Design review of a nanobody against a bacterial lipoyl-binding domain-containing protein

The target was a bacterial lipoyl-binding domain-containing protein, possibly a single domain of it, with the sequence: MRYNIEIPPTADGALEVTVVSWIKETGAQVSKGQELAEATTEKITLYVTSPADGTLSEIVVKAGSKVKVGTVIGVIDGD

The starting nanobody, numbered sequentially along its chain, was: EVQLLESGGGLVQAGDSLRLSCAASGRTFSIDINGWFRQAPGKEREFVAAINVGDGSTYYADSVKGRFTISRDNAKNTVYLQMNSLKPEDTAIYYCAAYTYERVGDRVRLPVDRYWGQGTQVTVSS

Structure prediction before any mutation:
């Protein structure tokens, strides 16, 4: 089962985030709720979490990119 | 577990207004953010609006600012989207979403949980 990693509506109202770094690499085994990427909105550090148990199969948005809320930044191939 | 049920969609003419409702049931006391997304045929789902349940602050996509208003009735666990001055390009299935997060200082884990409604169709004819 494939699950998209989407930038969620932020706690501080920002409409865009900058992806600072990926905590996991393509191929890593991950658990639901595990932190996958660090992003920032200038006020907060947002740790975007995995929607499912599985493997991080694709990084769609590289570190350094500024993207809107709702953007798919990666893909989990679910267990 | 939280369940979300949208209502209020329909067929209207350009310039009309509609109000969407999203009733939440189950473990609703933990919801931190409510949101609306939409998906037009052949397009990706896009963000429309969100409200922070705690402080009531609201956030809108540029395409709907000034026309749409998100609000929440905490007693009813219901979030609303008031859509004014509707345009044909607003035609989509509208989805309600609910999110929880964890925060320690400036660090936010989001989402801890995420819930989607089934969607309600809004069609705006010219």
């Amino acid at each position: 089962m494939r699950y998209n990693i989407e930038i969620p509506p932020t706690a501080d109202g920002a409409l865009e985030v900058t992806v600072v770094s990926w905590i996991k690499e393509t191929g890593a085994q991950v658990s639901k709720g595990q932190e996958l990427a660090e992003a920032t909105t200038e006020k907060i550090t947002l740790y975007v979490t995995s929607p499912a148990d599985g493997t991080l199969s694709e990084i769609v948005v590289k570190a350094g990119s500024k993207v809107k809320v709702g953007t798919v930044i990666g893909v989990i191939d679910g267990d | 577990e939280v369940q979300l049920l949208e209502s209020g969609g329909g067929l209207v003419q350009a310039g009309d207004s509609l109000r969407l409702s999203c009733a939440a049931s189950g473990r609703t006391f933990s919801i931190d953010i409510n949101g609306w997304f939409r998906q037009a045929p052949g397009k990706e789902r896009e963000f429309v609006a969100a409200i922070n349940v705690g402080d009531g602050s609201t956030y809108y996509a540029d395409s709907v600012k000034g026309r749409f208003t998100i609000s929440r009735d905490n007693a009813k666990n219901t979030v609303y989207l008031q859509m004014n001055s509707l345009k044909p390009e607003d035609t989509a299935i509208y989805y309600c979403a609910a999110y929880t997060y964890e925060r320690v200082g400036d660090r936010v884990r989001l989402p801890v949980d995420r819930y989607w409604g089934q969607g309600t169709q809004v069609t705006v004819s010219s």

All structures and binding effects here were predicted by a model, and none is an experimental finding.

The first variant, D106L+R109H+L110M, changed binder CDR3, where D106 paired with the backbone of target T45, R109 formed a salt bridge with E35, and L110 lay against P8, T10 and L46 while pairing with Y47. Relative to the starting parent, the predicted interaction was weaker. All three new residues made little or no contact, suggesting that the loop had loosened from the target strand.

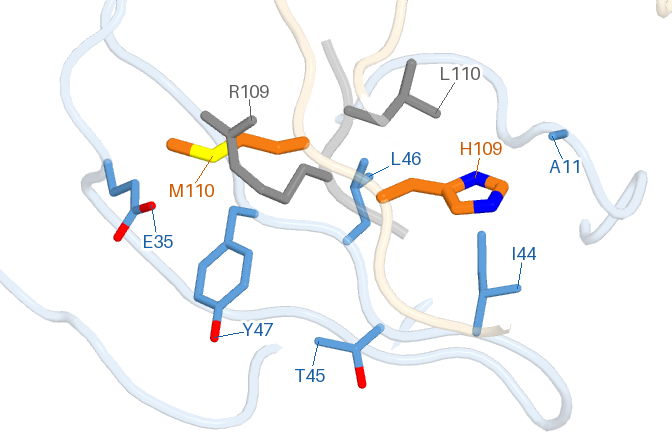
L110M and R109H near target E35, L46 and Y47, with the old binder overlaid on the new pose, old side chains gray, new ones orange and target residues blue. Dashes in these pictures mark polar contacts in a single prediction; the text follows the consensus of the predictions, so the two can differ.

R107P+R109K+R114Y replaced three binder arginines that engaged target Y47, E35 and E6, respectively. Modelled association deteriorated sharply, and no reliable pose emerged. Proline may have distorted the strand, though the lost arginine contacts could also have mattered.

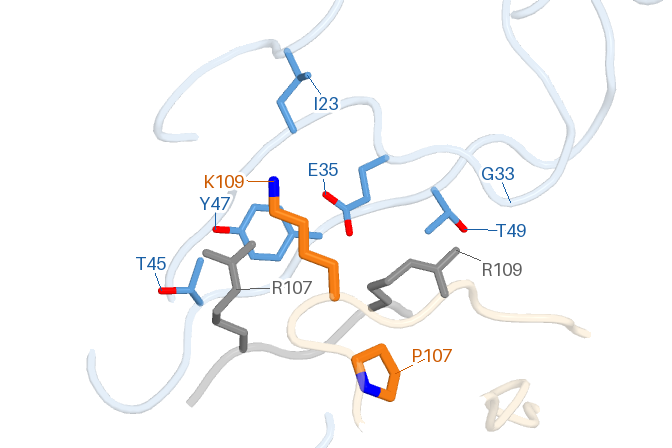
R109K and R107P laid onto the parent's pose near target E35 and Y47.

Y59L+D106E+V108P altered CDR2 residue Y59, which touched target G13, and two CDR3 residues paired with the target backbone, D106 at T45 and V108 at T45 and Y47. The variant was expected to weaken binding greatly and could not be placed with confidence. Proline lacks the amide hydrogen needed for such pairing, making V108P a plausible culprit.

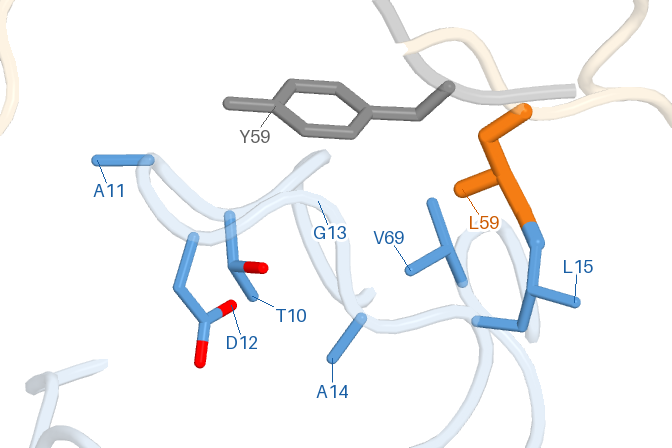
Y59L near target G13 and L15.

Y101W+R109H changed the CDR3 residues facing target A11 and E35. The predicted interaction was much weaker than the parent's. W101 reached target T10 and H109 hydrogen-bonded to E35, but binder D106 and V108 both lost their backbone bonds to T45. The new contacts apparently could not offset this fraying.

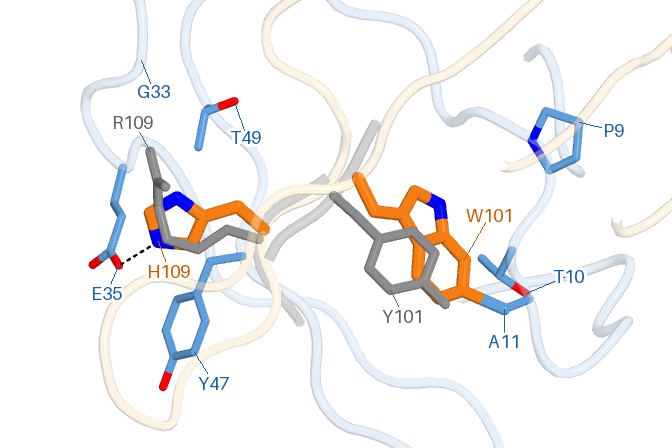
R109H and Y101W near target T10, A11 and E35.

N52W+R103W replaced binder N52, hydrogen-bonded to the backbone of target A11, and R103, which grazed I44. Computed association deteriorated severely. Without a dependable pose, crowding by the tryptophans was only a guess.

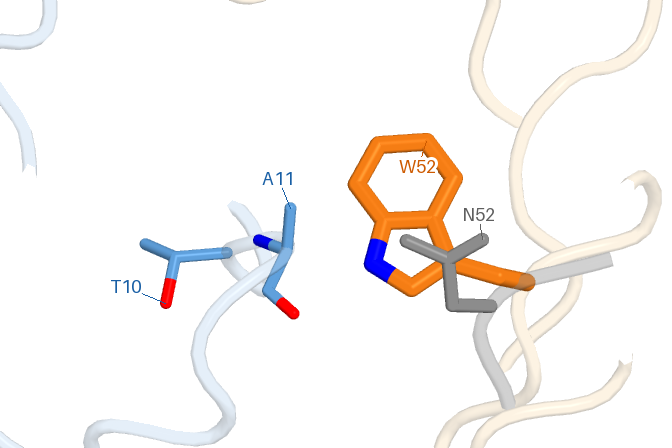
N52W beside target T10 and A11.

R107Q+L110D changed binder R107, which bonded to and leaned on target Y47, and L110, which covered P8, T10 and L46. It was expected to weaken binding greatly, and its placement was uncertain. A charge on that largely nonpolar patch may have been costly.

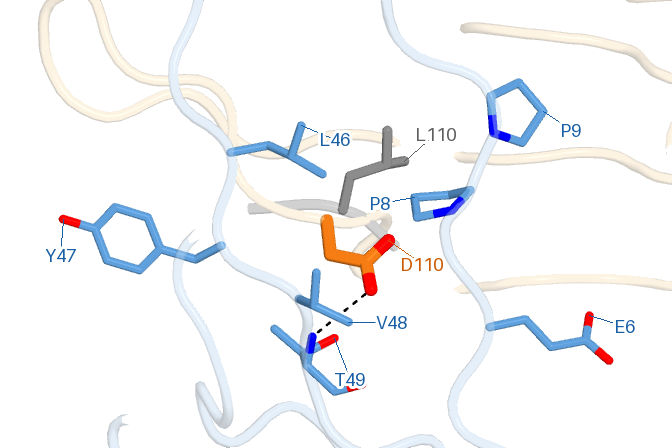
L110D near target P8, L46 and Y47.

L110D+P111N paired the same aspartate with a change at binder P111, which rested on target P8 and made a backbone bond to T49. The modelled interaction was weaker. D110 kept the pairing with target Y47 and added bonds to T49, while N111 hardly touched the target. Aspartate could therefore be accommodated, and losing the proline contact may have contributed.

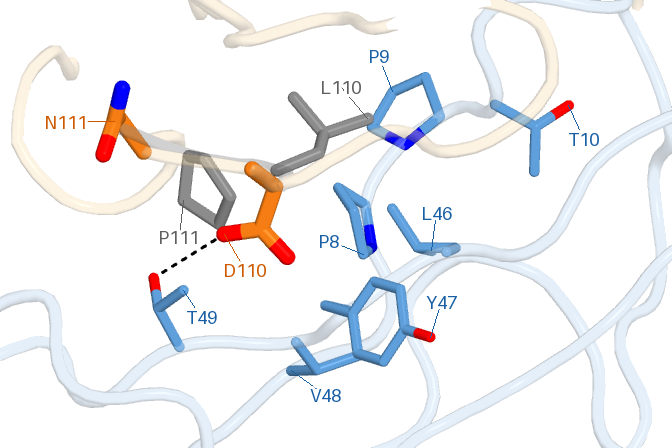
L110D and P111N near target P8, Y47 and T49.

I33V+L110G+V112L changed CDR1 residue I33, which sat on target P9, along with binder L110 on the P8 patch and V112, which had no stable contact. Predicted association improved, and this became the parent. G110 paired with the backbones of both target Y47 and T49, V33 touched P9 and A11, and L112 brushed K32. Binder Y101 also moved onto target P8 and bonded to the P9 backbone. Glycine may have let the strands close up, although no mutation was tested alone.

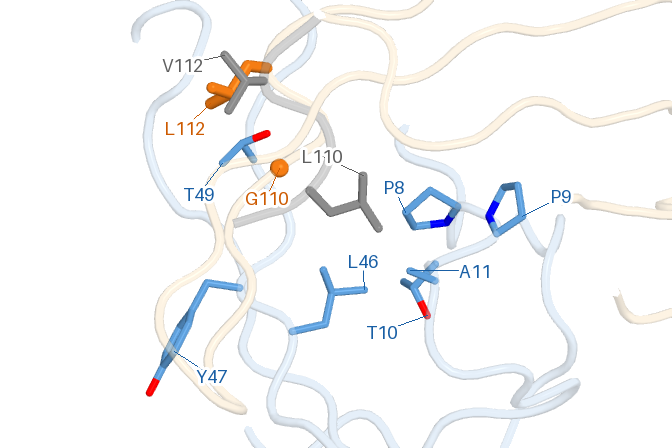
L110G and V112L with target P8, Y47 and T49.

V33P+Y99R+V108I altered binder V33 on target P9 and A11, Y99 on P8 and P9, and V108 on I44 and L46. It was expected to weaken binding greatly, and no convincing complex formed. Arginine was probably a poor partner for the target prolines, but the other changes could not be excluded.

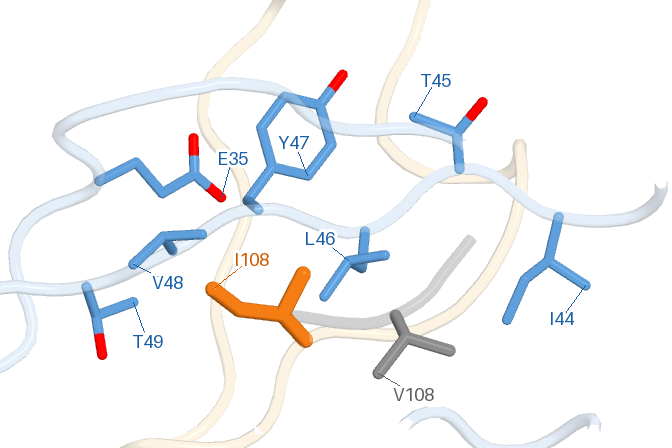
V108I near target I44 and L46.

V108Y+G110S+R114H changed two binder residues paired with the target's T45 to T49 strand, plus the arginine bridging to E6. The predicted interaction was far weaker, with no trustworthy pose. Added bulk may have obstructed the pairing.

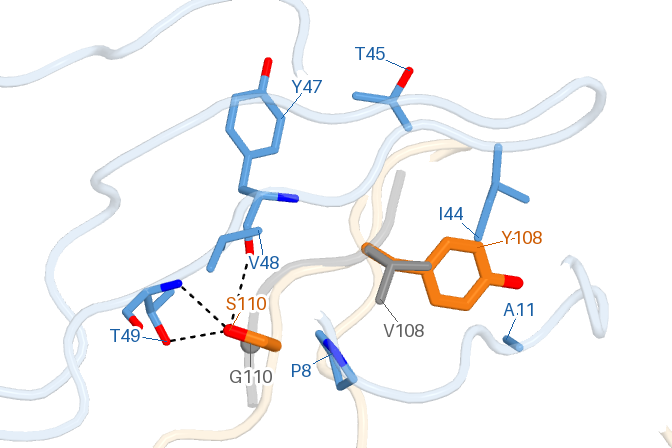
G110S and V108Y near target I44, Y47 and T49.

R103Y+R109Y replaced binder R103, which skimmed target A11 and I44, and R109, which bonded to the G33 backbone and E35. Modelled association improved, and both mutations were carried forward. Y109 lay against target E35 and Y47, while Y103 remained peripheral. Aromatic packing seemed to compensate for the lost salt bridge.

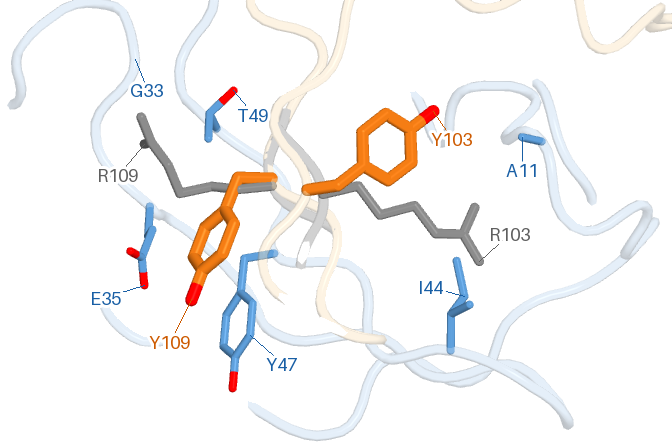
R109Y and R103Y near target A11, E35 and Y47.

S57A+D106P changed CDR2 residue S57, in slight contact with target A11, and binder D106, paired with T45. It was expected to weaken binding. P106 preserved the pairing and A57 made no lasting contact, but binder Y59 lost its bond to target T10 and its contact with L15, shifting toward A11. That rearrangement may explain the decline.

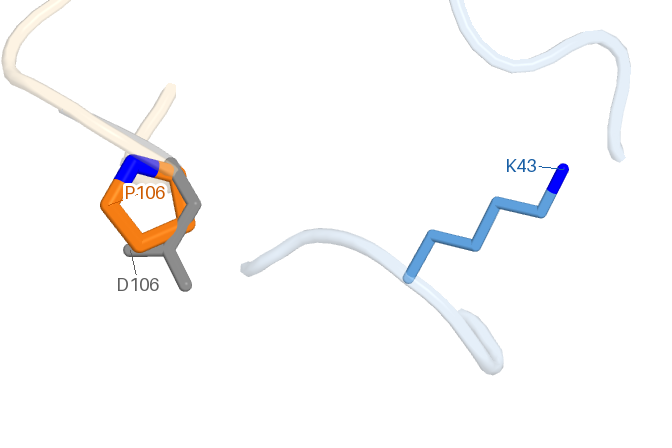
D106P beside target K43.

V33I+Y109R restored two starting residues, replacing the binder valine on target P9, T10 and A11 and the tyrosine on E35 and Y47. The computed interaction was weaker than the parent's. I33 touched the same residues, whereas R109 regained the bond to target G33 but missed Y47, and binder N52 no longer lay against A11. This supported the valine and tyrosine as a pair without separating their effects.

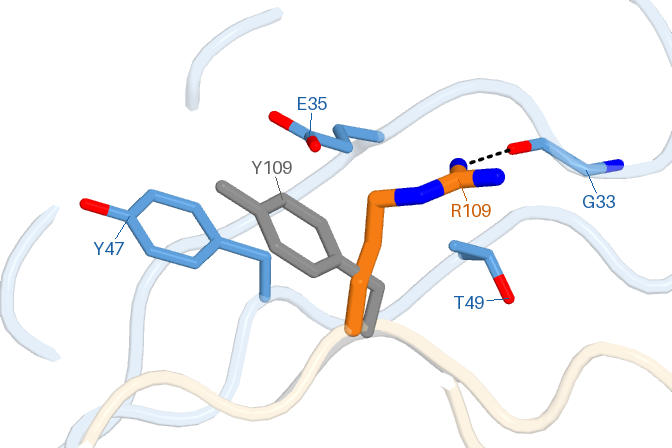
Y109R near target G33, E35 and Y47.

S57Q+P111R changed binder S57, at the edge of target A11, and P111, which contacted P8 and T49. Predicted association deteriorated sharply, leaving the pose unresolved. As with P111N, losing the rigid ring against target P8 was a possible cause.

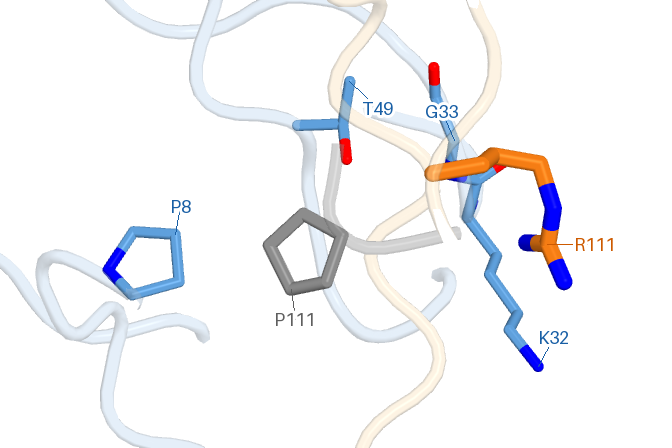
P111R laid onto the parent's pose near target P8 and T49.

N52W+Y59R altered CDR2, where N52 touched target A11 and Y59 covered P9, G13 and L15 while bonding to the T10 backbone. It was expected to weaken binding greatly. W52 spread across the target loop, but R59 reached only G13, and binder V33 and framework F47 lost contacts with that loop. The tryptophan may have displaced better-fitting neighbours.

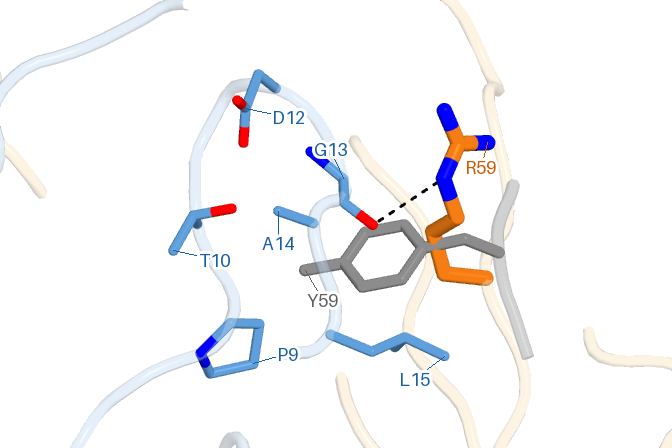
Y59R near target P9, G13 and L15.

A50R+Y109N changed CDR2 residue A50, just touching target P9, and binder Y109, resting on E35 and Y47. The modelled interaction was much weaker. R50 bonded to the backbones of target T10 and A11, but binder Y59 lost its own T10 bond and N109 scarcely reached the target. The new bonds apparently did not repay these losses.

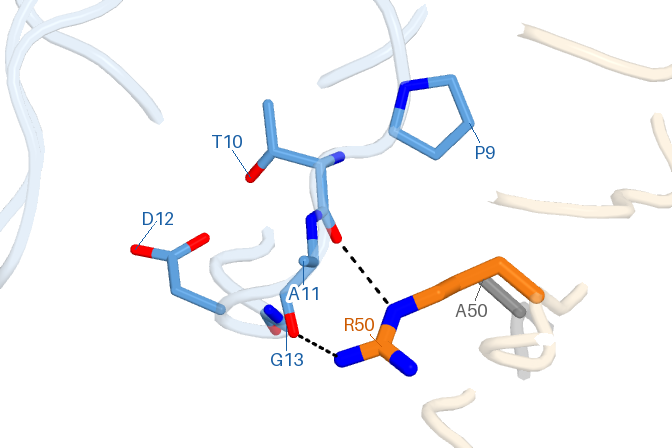
A50R near target P9, T10 and A11.

Y99F+Y103S changed binder Y99, on target P8 and P9, and Y103, in marginal contact with A11. Computed association improved, making this the parent. F99 retained only P9, and S103 had no persistent contact. Binder R114 left target E6 for the T49 backbone and P51, and binder D113 lost a salt bridge to K32. These contacts did not clearly explain the gain.

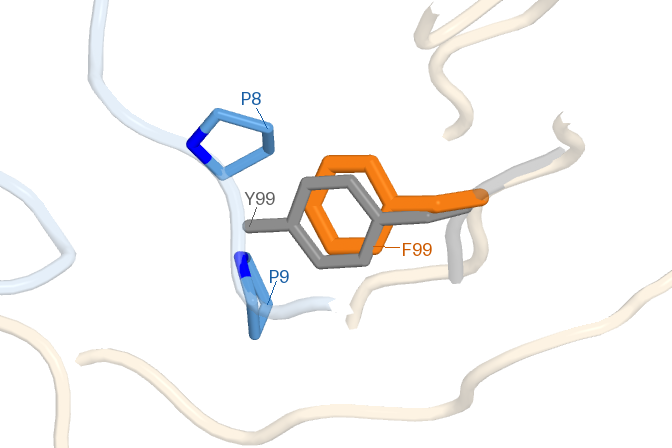
Y99F beside target P8 and P9.

N52I+G110N replaced binder N52, bonded to the backbone of target A11, and G110, paired with Y47 and T49. It was expected to weaken binding greatly and yielded no credible pose. Isoleucine could not supply a side-chain hydrogen bond, and asparagine may have disturbed the pairing.

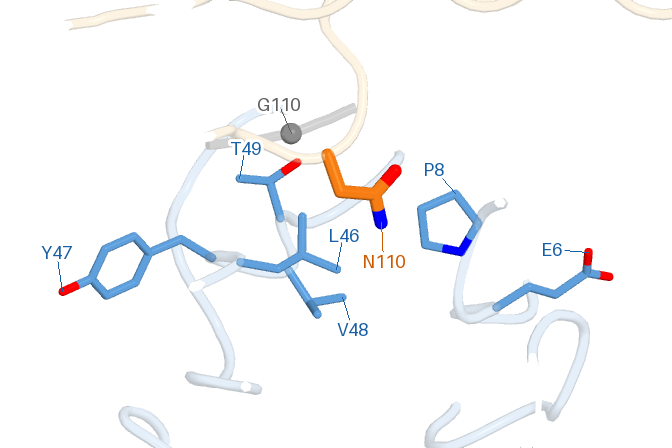
G110N near target Y47 and T49.

The best design was therefore the Y99F+Y103S variant, which had a confidently modelled interface and far better predicted binding than the start. In total it carried I33V+Y99F+R103S+R109Y+L110G+V112L, giving: EVQLLESGGGLVQAGDSLRLSCAASGRTFSIDVNGWFRQAPGKEREFVAAINVGDGSTYYADSVKGRFTISRDNAKNTVYLQMNSLKPEDTAIYYCAAFTYESVGDRVYGPLDRYWGQGTQVTVSS

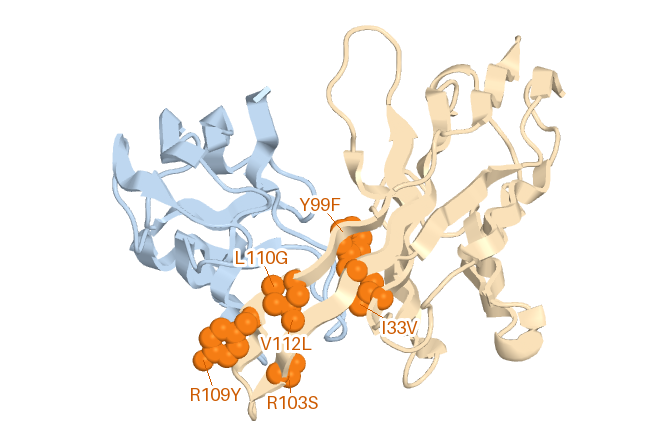
The final complex, with the target pale blue, the binder pale orange and side chains that differ from the start as orange spheres.

The predictions favored a binder that held two parts of this target. Along the target strand from T45 to T49, they favored backbone pairing through binder D106, V108, G110 and P111, with compact valine against I44 and L46, glycine at 110 and proline against P8. Binder R107 and Y109 covered target Y47, and tyrosine at 109 fared better than the arginine, histidine, lysine or asparagine variants.

Around the target loop from P8 to L15, they favored nonpolar and aromatic side chains, with binder V33, F37, F47, Y59 and F99 surrounding P9. Binder N52, Y59 and Y101 added hydrogen bonds to the loop's backbone. Binder R45 kept a salt bridge to target E6, while those from 109 and 114 appeared dispensable, and 103 needed no large side chain.

The predictions argued against proline at binder 107 or 108, replacing P111, bulky or hydrophobic replacements at 52, and arginine at 50, 59 or 99. Because every variant combined mutations, these preferences remained inferences about individual positions.